The difficulty with this site on the Tepidimonas LTXXQ motif family protein is its mixed chemistry. Its helices present phenylalanines and alanines among glutamines and charges of both signs, so a binder, here a nanobody, has to cover nonpolar surface without stranding polar groups away from water.

Target sequence: MTTPFFATRRSQVRRATTAALLAGGLALAAAPALARTSVADESTPIAELMPLLIKHDAQLGLNDAQRQALEQFRKEAMPRRIALTKRIRDLRGELRLAILEGAPAARRDELRQQLVQAEQEHLQARERCVDFVRSTLSPEQFARVRQWYIDGIQ

Starting nanobody: QVKLQESGGGLVQPGESLTLSCAVSVRVSSDLFRGWYRQAPGKQREMVASIFESGKTYYLDSVKGRFTVSRDNTKNTVKLQMNSLKPEDTAIYYCNALLLVGGSWGPYWGQGTQVTVSS

Predicted structure:
Amino acid sequence: MTTPFFATRRSQVRRATTAALLAGGLALAAAPALARTSVADESTPIAELMPLLIKHDAQLGLNDAQRQALEQFRKEAMPRRIALTKRIRDLRGELRLAILEGAPAARRDELRQQLVQAEQEHLQARERCVDFVRSTLSPEQFARVRQWYIDGIQ
Amino acid sequence: QVKLQESGGGLVQPGESLTLSCAVSVRVSSDLFRGWYRQAPGKQREMVASIFESGKTYYLDSVKGRFTVSRDNTKNTVKLQMNSLKPEDTAIYYCNALLLVGGSWGPYWGQGTQVTVSS
């Protein structure tokens, strides 16, 4: 007949561990999603133009060649853009924790350098999109897109 | 310095053919897009033909079946074969490219080459 004395001592340890974990539950109070969304969007001087073109499709008067070229550019750029956005989000999260935990300066420097490089690539990708749209549209069409963009960020 | 060099323009009779070439002067890390554009006197520039890195091509309706764009990556060259030329094809033809060179992206434009089809 096995005695259950282990259960009693493990119960007391679990109570103390649970209390420490409940105190550690302050991590759930972080609301980084709202701050993360706002800061991430404002850190880039230009947004993607393709959603704006889609929104105003009826008003642009794209011919079939223009439409097909724009759609192909979006398809070819999308996988790299998705991967890059995820990498930036992950690096920002990792660097945030490293700063808050006082990680060694060398580790924080490495993360910071990787983040800056990824953000530069992201900005360059958006610039390429703007340049492609300008080349593909007529000057009159692009002037309208530019105005819709400017009106939308006021 | 990145240079796009168009060549192959000239004066031809209706129904004749020309081949335009667009060569890049430097090694390219990525070549996402090449496009041929034209501008006739008094008109806005229009896209005539384009080719993506994937090899997909697109054409202005008025040149479909007559013009063919192709890419030779070993020579960093894109060509526009123009068959059955008409007087309305008379224009300055420009090459445009989205290239990665030396860590920098840019659109690059050539200086243009004149194509004249006598009327």

All structures and outcomes here come from computational predictions assessed at the interface, rather than from measurements. Numbering is sequential along each chain, with no antibody scheme, and "the parent" means the best design so far.

## Trial 1: L32Q and F52S

Introduced into this binder, L32Q and F52S are a predicted setback for binding. In the parent, CDR2's Phe52 lies against target Ala69, Gln72, Phe73, Glu76 and Phe132, while CDR1's Leu32 only grazes the site. The variant has no reliable pose, but losing that broad aromatic contact is the likelier cause.

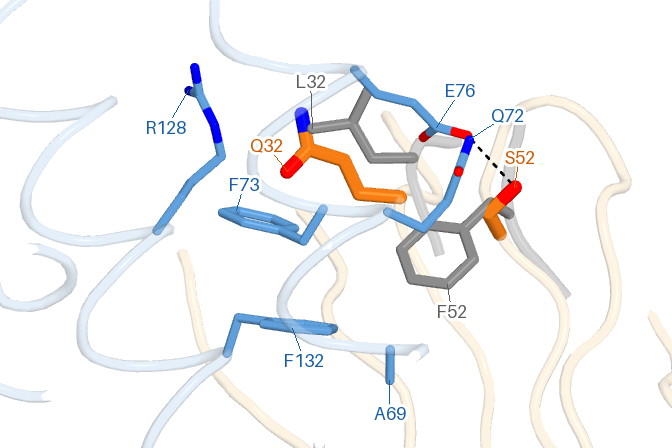
F52S and L32Q near target Phe73, Glu76 and Arg128, with old side chains gray, new ones orange and target residues blue. These views use one predicted model apiece and draw its polar contacts as dashes; only those that persist from model to model count as bonds in the text.

## Trial 2: S54T and K56N

As a result of S54T and K56N, predicted affinity increases sharply. Thr54 keeps serine's hydrogen bond to target Glu76, and position 56 leaves target Gln72 to pack against Glu76 and hydrogen-bond to it too. A second donor for that carboxylate plausibly helps, although packing shifts elsewhere as well. Both mutations carry forward.

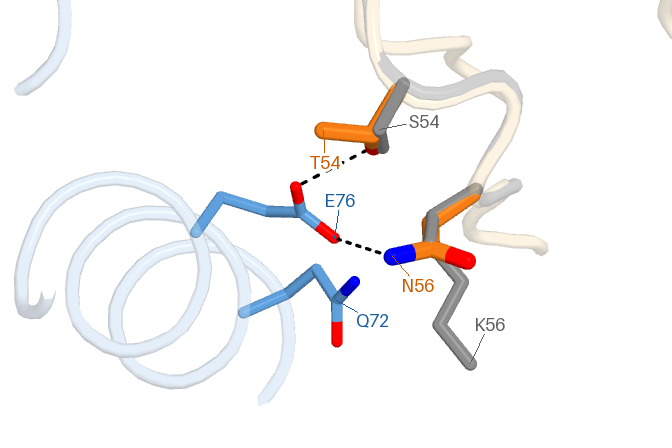
S54T and K56N beside target Gln72 and Glu76, with the old binder overlaid on the new pose.

## Trial 3: F52L and Y58M

For F52L with Y58M, the prediction is a large regression from the parent. Leu52 still touches target Gln72, Phe73 and Glu76. Met58 retains contact with target Gln68 and Ala69 and adds Gln72, but lacks tyrosine's hydrogen bond to the Ala65 backbone. Flat rings may cover this helix better than aliphatic chains do.

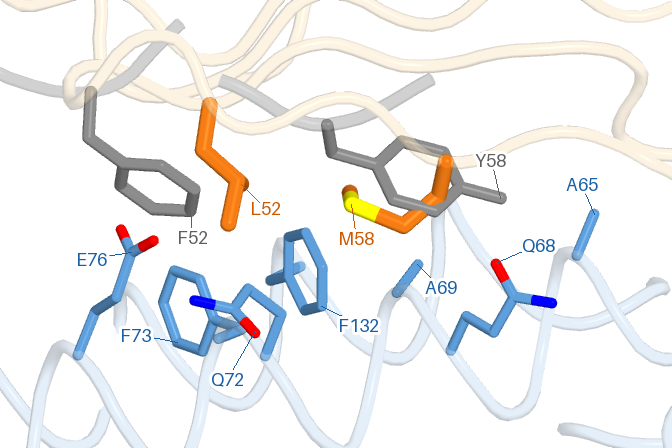
F52L and Y58M with target Ala65, Gln68, Ala69, Gln72 and Phe73.

## Trial 4: T54S and Y58F

Against the parent, T54S with Y58F likely ties on predicted binding. Ser54 preserves the hydrogen bond to target Glu76, and Phe58 stays on target Gln68 and Ala69 without bonding to Ala65. Threonine's methyl and tyrosine's hydroxyl therefore look dispensable. The parent stays as it is.

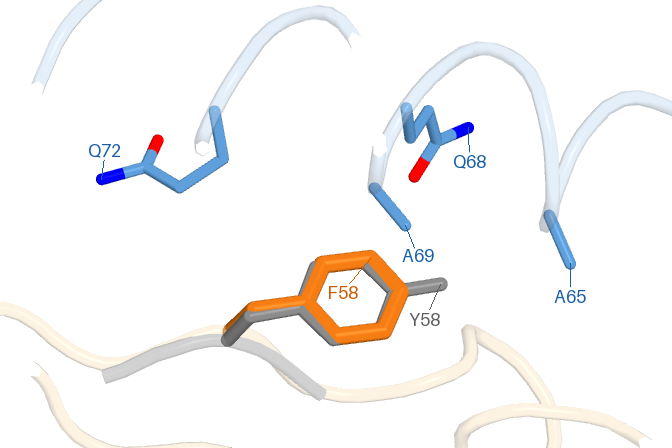
Y58F beside target Ala65, Gln68, Ala69 and Gln72.

## Trial 5: T54L and N56Y

In this binder, T54L and N56Y are a major setback for modelled binding. Both small hydrogen-bond partners of target Glu76 give way to bulkier residues. That probably crowds the carboxylate or leaves it unsatisfied, though the complex is too uncertain to inspect.

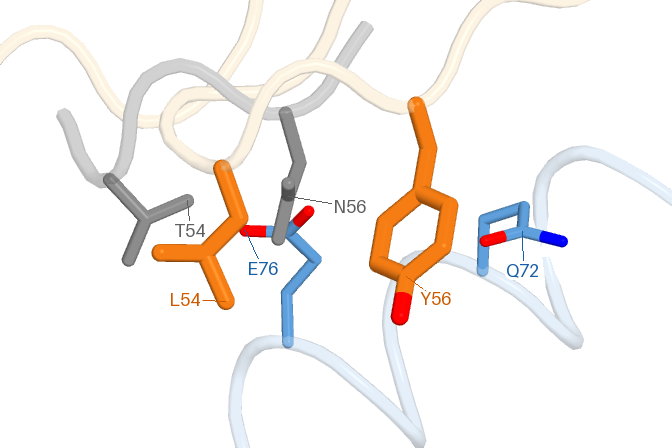
T54L and N56Y near target Gln72 and Glu76.

## Trial 6: L32Y and Y58W

With L32Y and Y58W, computed affinity increases. Position 32 moves its packing from target Arg128 to Phe73. Trp58 trades the backbone hydrogen bond to target Ala65 for packing there, keeping Gln68 and Ala69. Larger aromatic faces seem to suit the site, though either mutation could be responsible. Both join the parent.

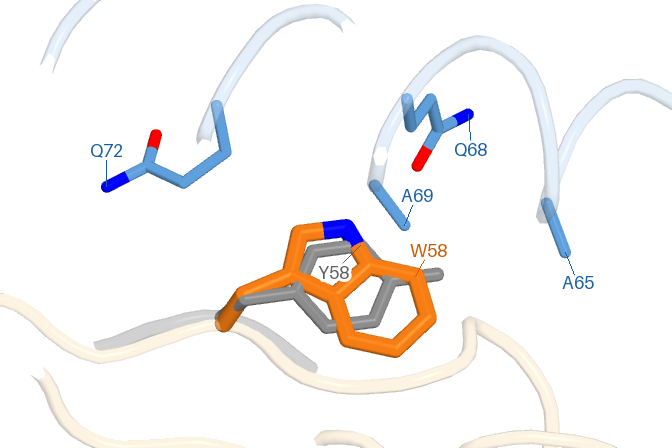
Y58W with target Ala65, Gln68, Ala69 and Gln72.

## Trial 7: Y32D and G103K

Y32D with G103K comes out as a predicted regression from the parent. Asp32 gives up target Phe73 for salt bridges to Arg80 and Arg128, while CDR3 position 103 only brushes target Gln124 before and after. The ion pairs may not repay the lost ring and the cost of desolvating a charge.

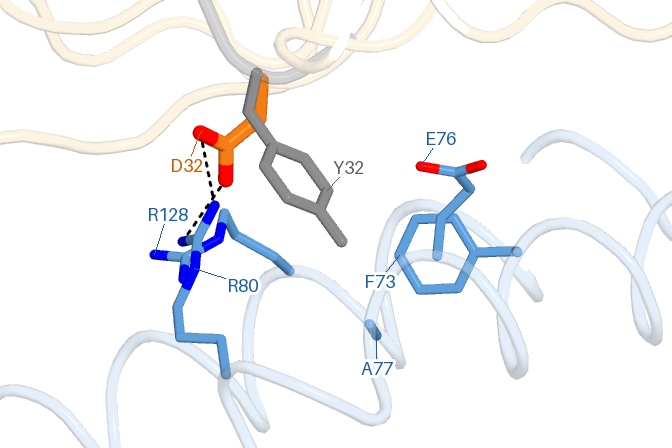
Y32D among target Phe73, Arg80 and Arg128.

## Trial 8: F52I and N56V

Against the parent, F52I with N56V is expected to lose heavily on binding. Phe52's ring, which covers target Gln72, Phe73 and Glu76, is gone, and valine cannot reproduce Asn56's hydrogen bond to Glu76. Either loss could matter, and no dependable pose emerges.

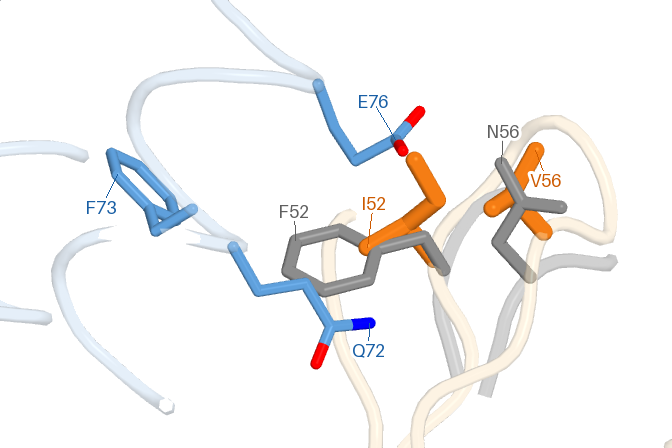
F52I and N56V near target Gln72, Phe73 and Glu76.

## Trial 9: F52T and N56F

Introduced together, F52T and N56F are a large predicted setback for binding. The variant's placement is uncertain, but a ring at 56 apparently cannot make up for removing both Phe52's packing and Asn56's bond to target Glu76.

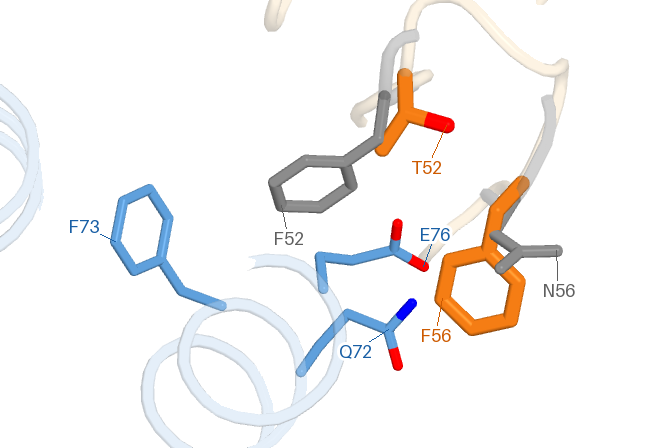
F52T and N56F overlaid on the earlier design's pose, beside target Gln72, Phe73 and Glu76.

## Trial 10: F33I and P107Y

As a result of F33I and P107Y, predicted affinity falls steeply. The parent's Phe33 rests on target Phe132, and its Pro107 on target Asp131. Isoleucine removes an aromatic pairing and tyrosine may reshape CDR3, but without a trustworthy pose both explanations are tentative.

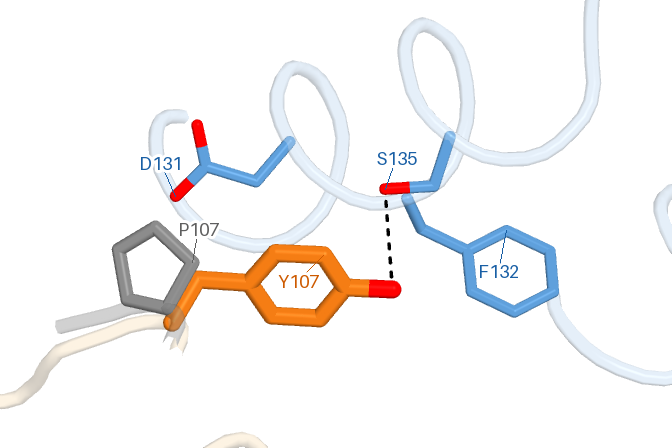
P107Y near target Asp131, Phe132 and Ser135.

## Trial 11: F33G and N56R

For F33G with N56R, the computed result is a large regression, and the binder cannot be placed reliably. Glycine leaves no side chain to meet target Phe132. Arginine could in principle pair with target Glu76, but may be too long for the spot where asparagine bonds.

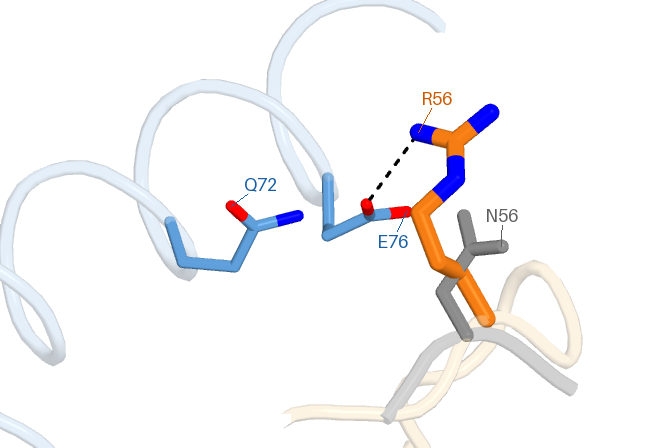
N56R near target Gln72 and Glu76.

## Trial 12: E53D and Y59T

Against the parent, E53D with Y59T likely wins on predicted binding. Asp53 keeps the salt bridge to target Arg80, and neither residue at 59 makes lasting contact. Binder Tyr32, Phe33 and Tyr37 gain contacts with target Arg80, Phe73 and Thr136 respectively, while binder Phe52 loses Gln72 and Trp58 loses Ala65. The shorter acid may reseat the interface, although its effect is not isolated. Both mutations are kept.

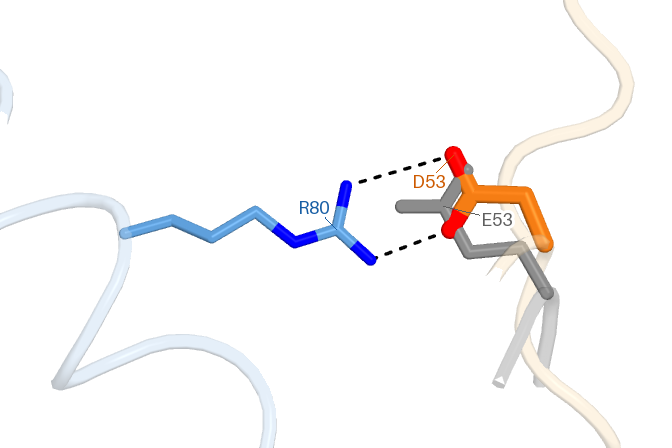
E53D beside target Arg80.

## Trial 13: Y32R and W105F

In this binder, Y32R and W105F are a severe setback for modelled binding. Arg32 finds a salt bridge with target Glu121, but loses Phe73 and sits against Arg80 and Arg128, which probably repel it. Phe105 touches target Glu127 and Arg128 but forfeits tryptophan's packing and hydrogen bond with Gln124.

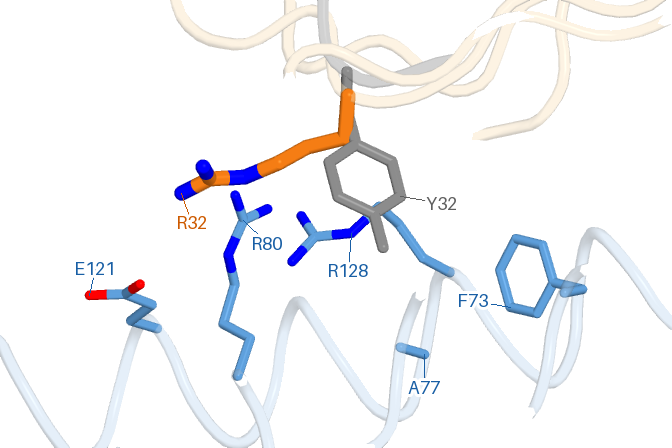
Y32R among target Phe73, Arg80, Glu121 and Arg128.

## Trial 14: W58S and N96K

Following W58S and N96K, expected affinity decreases. Ser58 keeps target Gln72 but drops Gln68 and Ala69. Where Asn96 hardly reaches target Ser135, Lys96 hydrogen-bonds to it and forms a salt bridge with Asp131. Those gains seem insufficient to offset the missing indole and contacts lost by binder Phe33 and Tyr37.

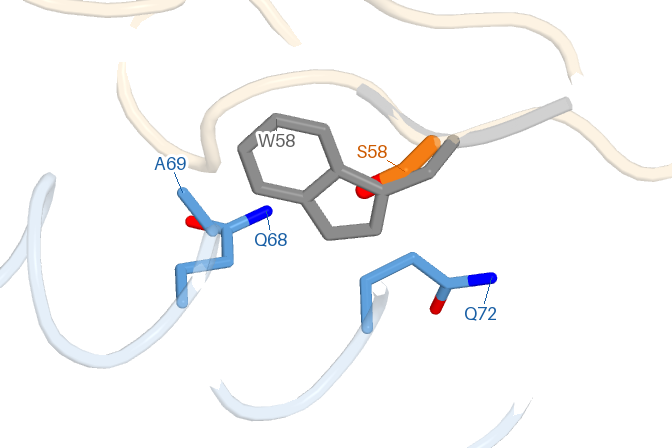
W58S beside target Gln68, Ala69 and Gln72.

## Trial 15: D53W and L98W

D53W with L98W registers as a large predicted regression. Trp53 exchanges the salt bridge to target Arg80 for packing against Glu76 and Ala77. Trp98 keeps target Arg128 but swaps Phe73 for Asp131. Binder Tyr32 and Phe33 also leave Phe73, suggesting that the added bulk disrupts the nonpolar cluster.

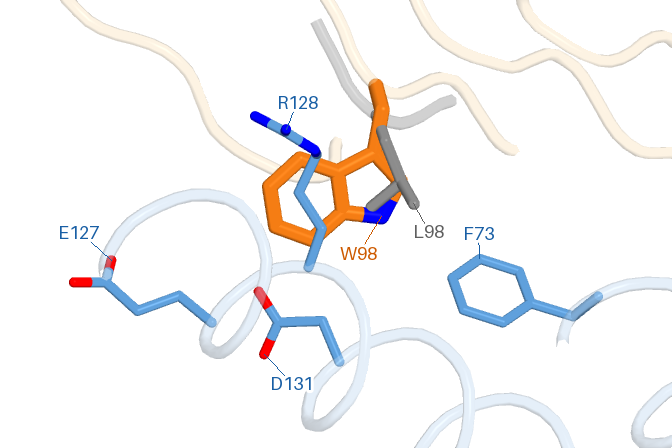
L98W among target Phe73, Glu127, Arg128 and Asp131.

## Trial 16: D53E and W58D

Against the parent, D53E with W58D is predicted to lose badly on binding. Asp58 abandons target Gln68, Ala69 and Gln72 for a salt bridge with Arg80, which position 53 no longer holds. Glu53 makes that bridge in earlier parents, so W58D is the likelier cause of this apparent shift in pose.

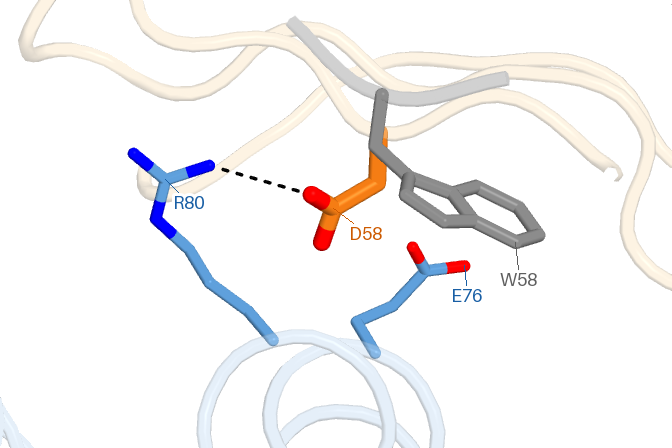
W58D near target Glu76 and Arg80, with the old binder overlaid on the new pose.

## Trial 17: T54I and N96P

Introduced into the parent, T54I and N96P are a major setback for computed binding. Isoleucine lacks the hydroxyl that bonds to target Glu76. Asn96 only skims target Ser135, so any harm from proline may come through the backbone. No reliable pose is available to check either idea.

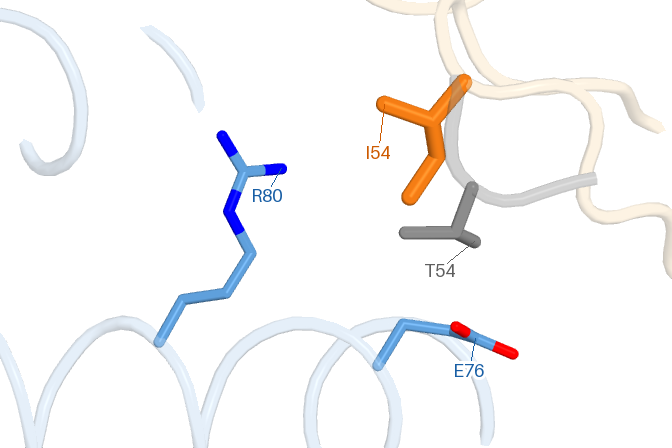
T54I near target Glu76 and Arg80.

## Trial 18: Y32H and L98F

As a result of Y32H and L98F, predicted affinity drops sharply. His32 keeps tyrosine's partners and adds a hydrogen bond to target Arg80, while Phe98 adds target Asp131 and Phe132 to leucine's contacts. None of that explains the drop. Losses nearby might: binder Phe33 leaves target Phe73, and binder Tyr37 and Trp105 lose their hydrogen bonds to Thr136 and Gln124.

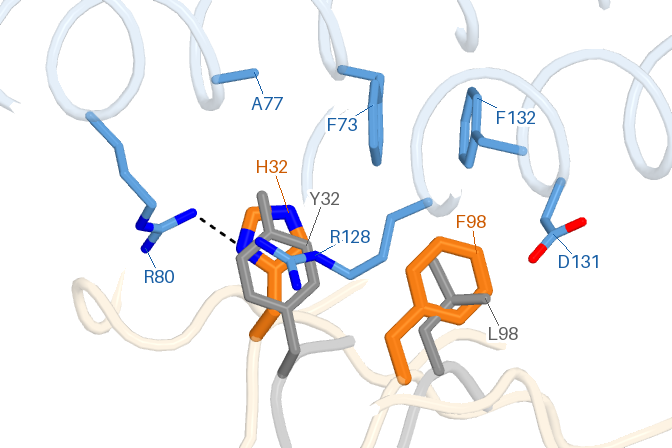
Y32H and L98F among target Phe73, Arg80, Arg128, Asp131 and Phe132.

## What the predictions favor

The best design comes from trial 12. It carries L32Y, E53D, S54T, K56N, Y58W and Y59T, has a confidently modelled interface, and is predicted to bind far better than the start.

Final sequence: QVKLQESGGGLVQPGESLTLSCAVSVRVSSDYFRGWYRQAPGKQREMVASIFDTGNTWTLDSVKGRFTVSRDNTKNTVKLQMNSLKPEDTAIYYCNALLLVGGSWGPYWGQGTQVTVSS

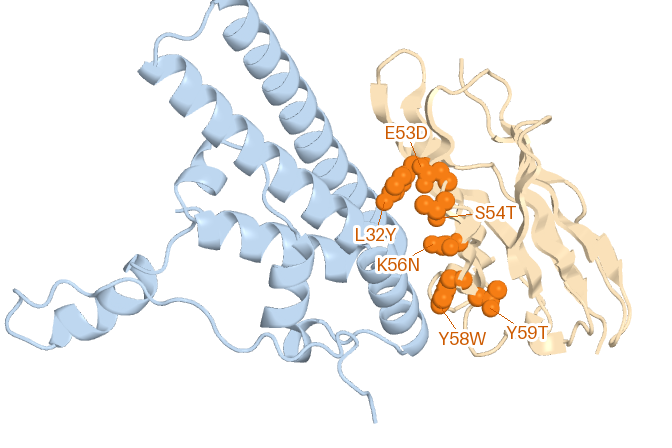
The final complex, with the target pale blue, the binder pale orange and side chains that differ from the start as orange spheres.

Because mutations come in pairs, preferences at single positions are inferences. The predictions favor a nonpolar cluster of binder Tyr32, Phe33, Phe52 and Leu98 around target Phe73, with Phe33 also reaching Phe132. They favor an aromatic ring at 58 over target Gln68 and Ala69, and Trp105 against target Gln124 and Arg128.

Beside that packing, the target's charges appear best served by short partners: Asp53 for target Arg80, and a small hydroxyl residue at 54 plus Asn56 for target Glu76.

The changes to avoid are removing the rings at 33, 52 or 58, placing a charge at 32, enlarging Leu98, and replacing the donors at 54 and 56 with bulky or nonpolar side chains. Be wary of a new salt bridge that comes at the expense of aromatic packing, since every such trade here lowers predicted binding.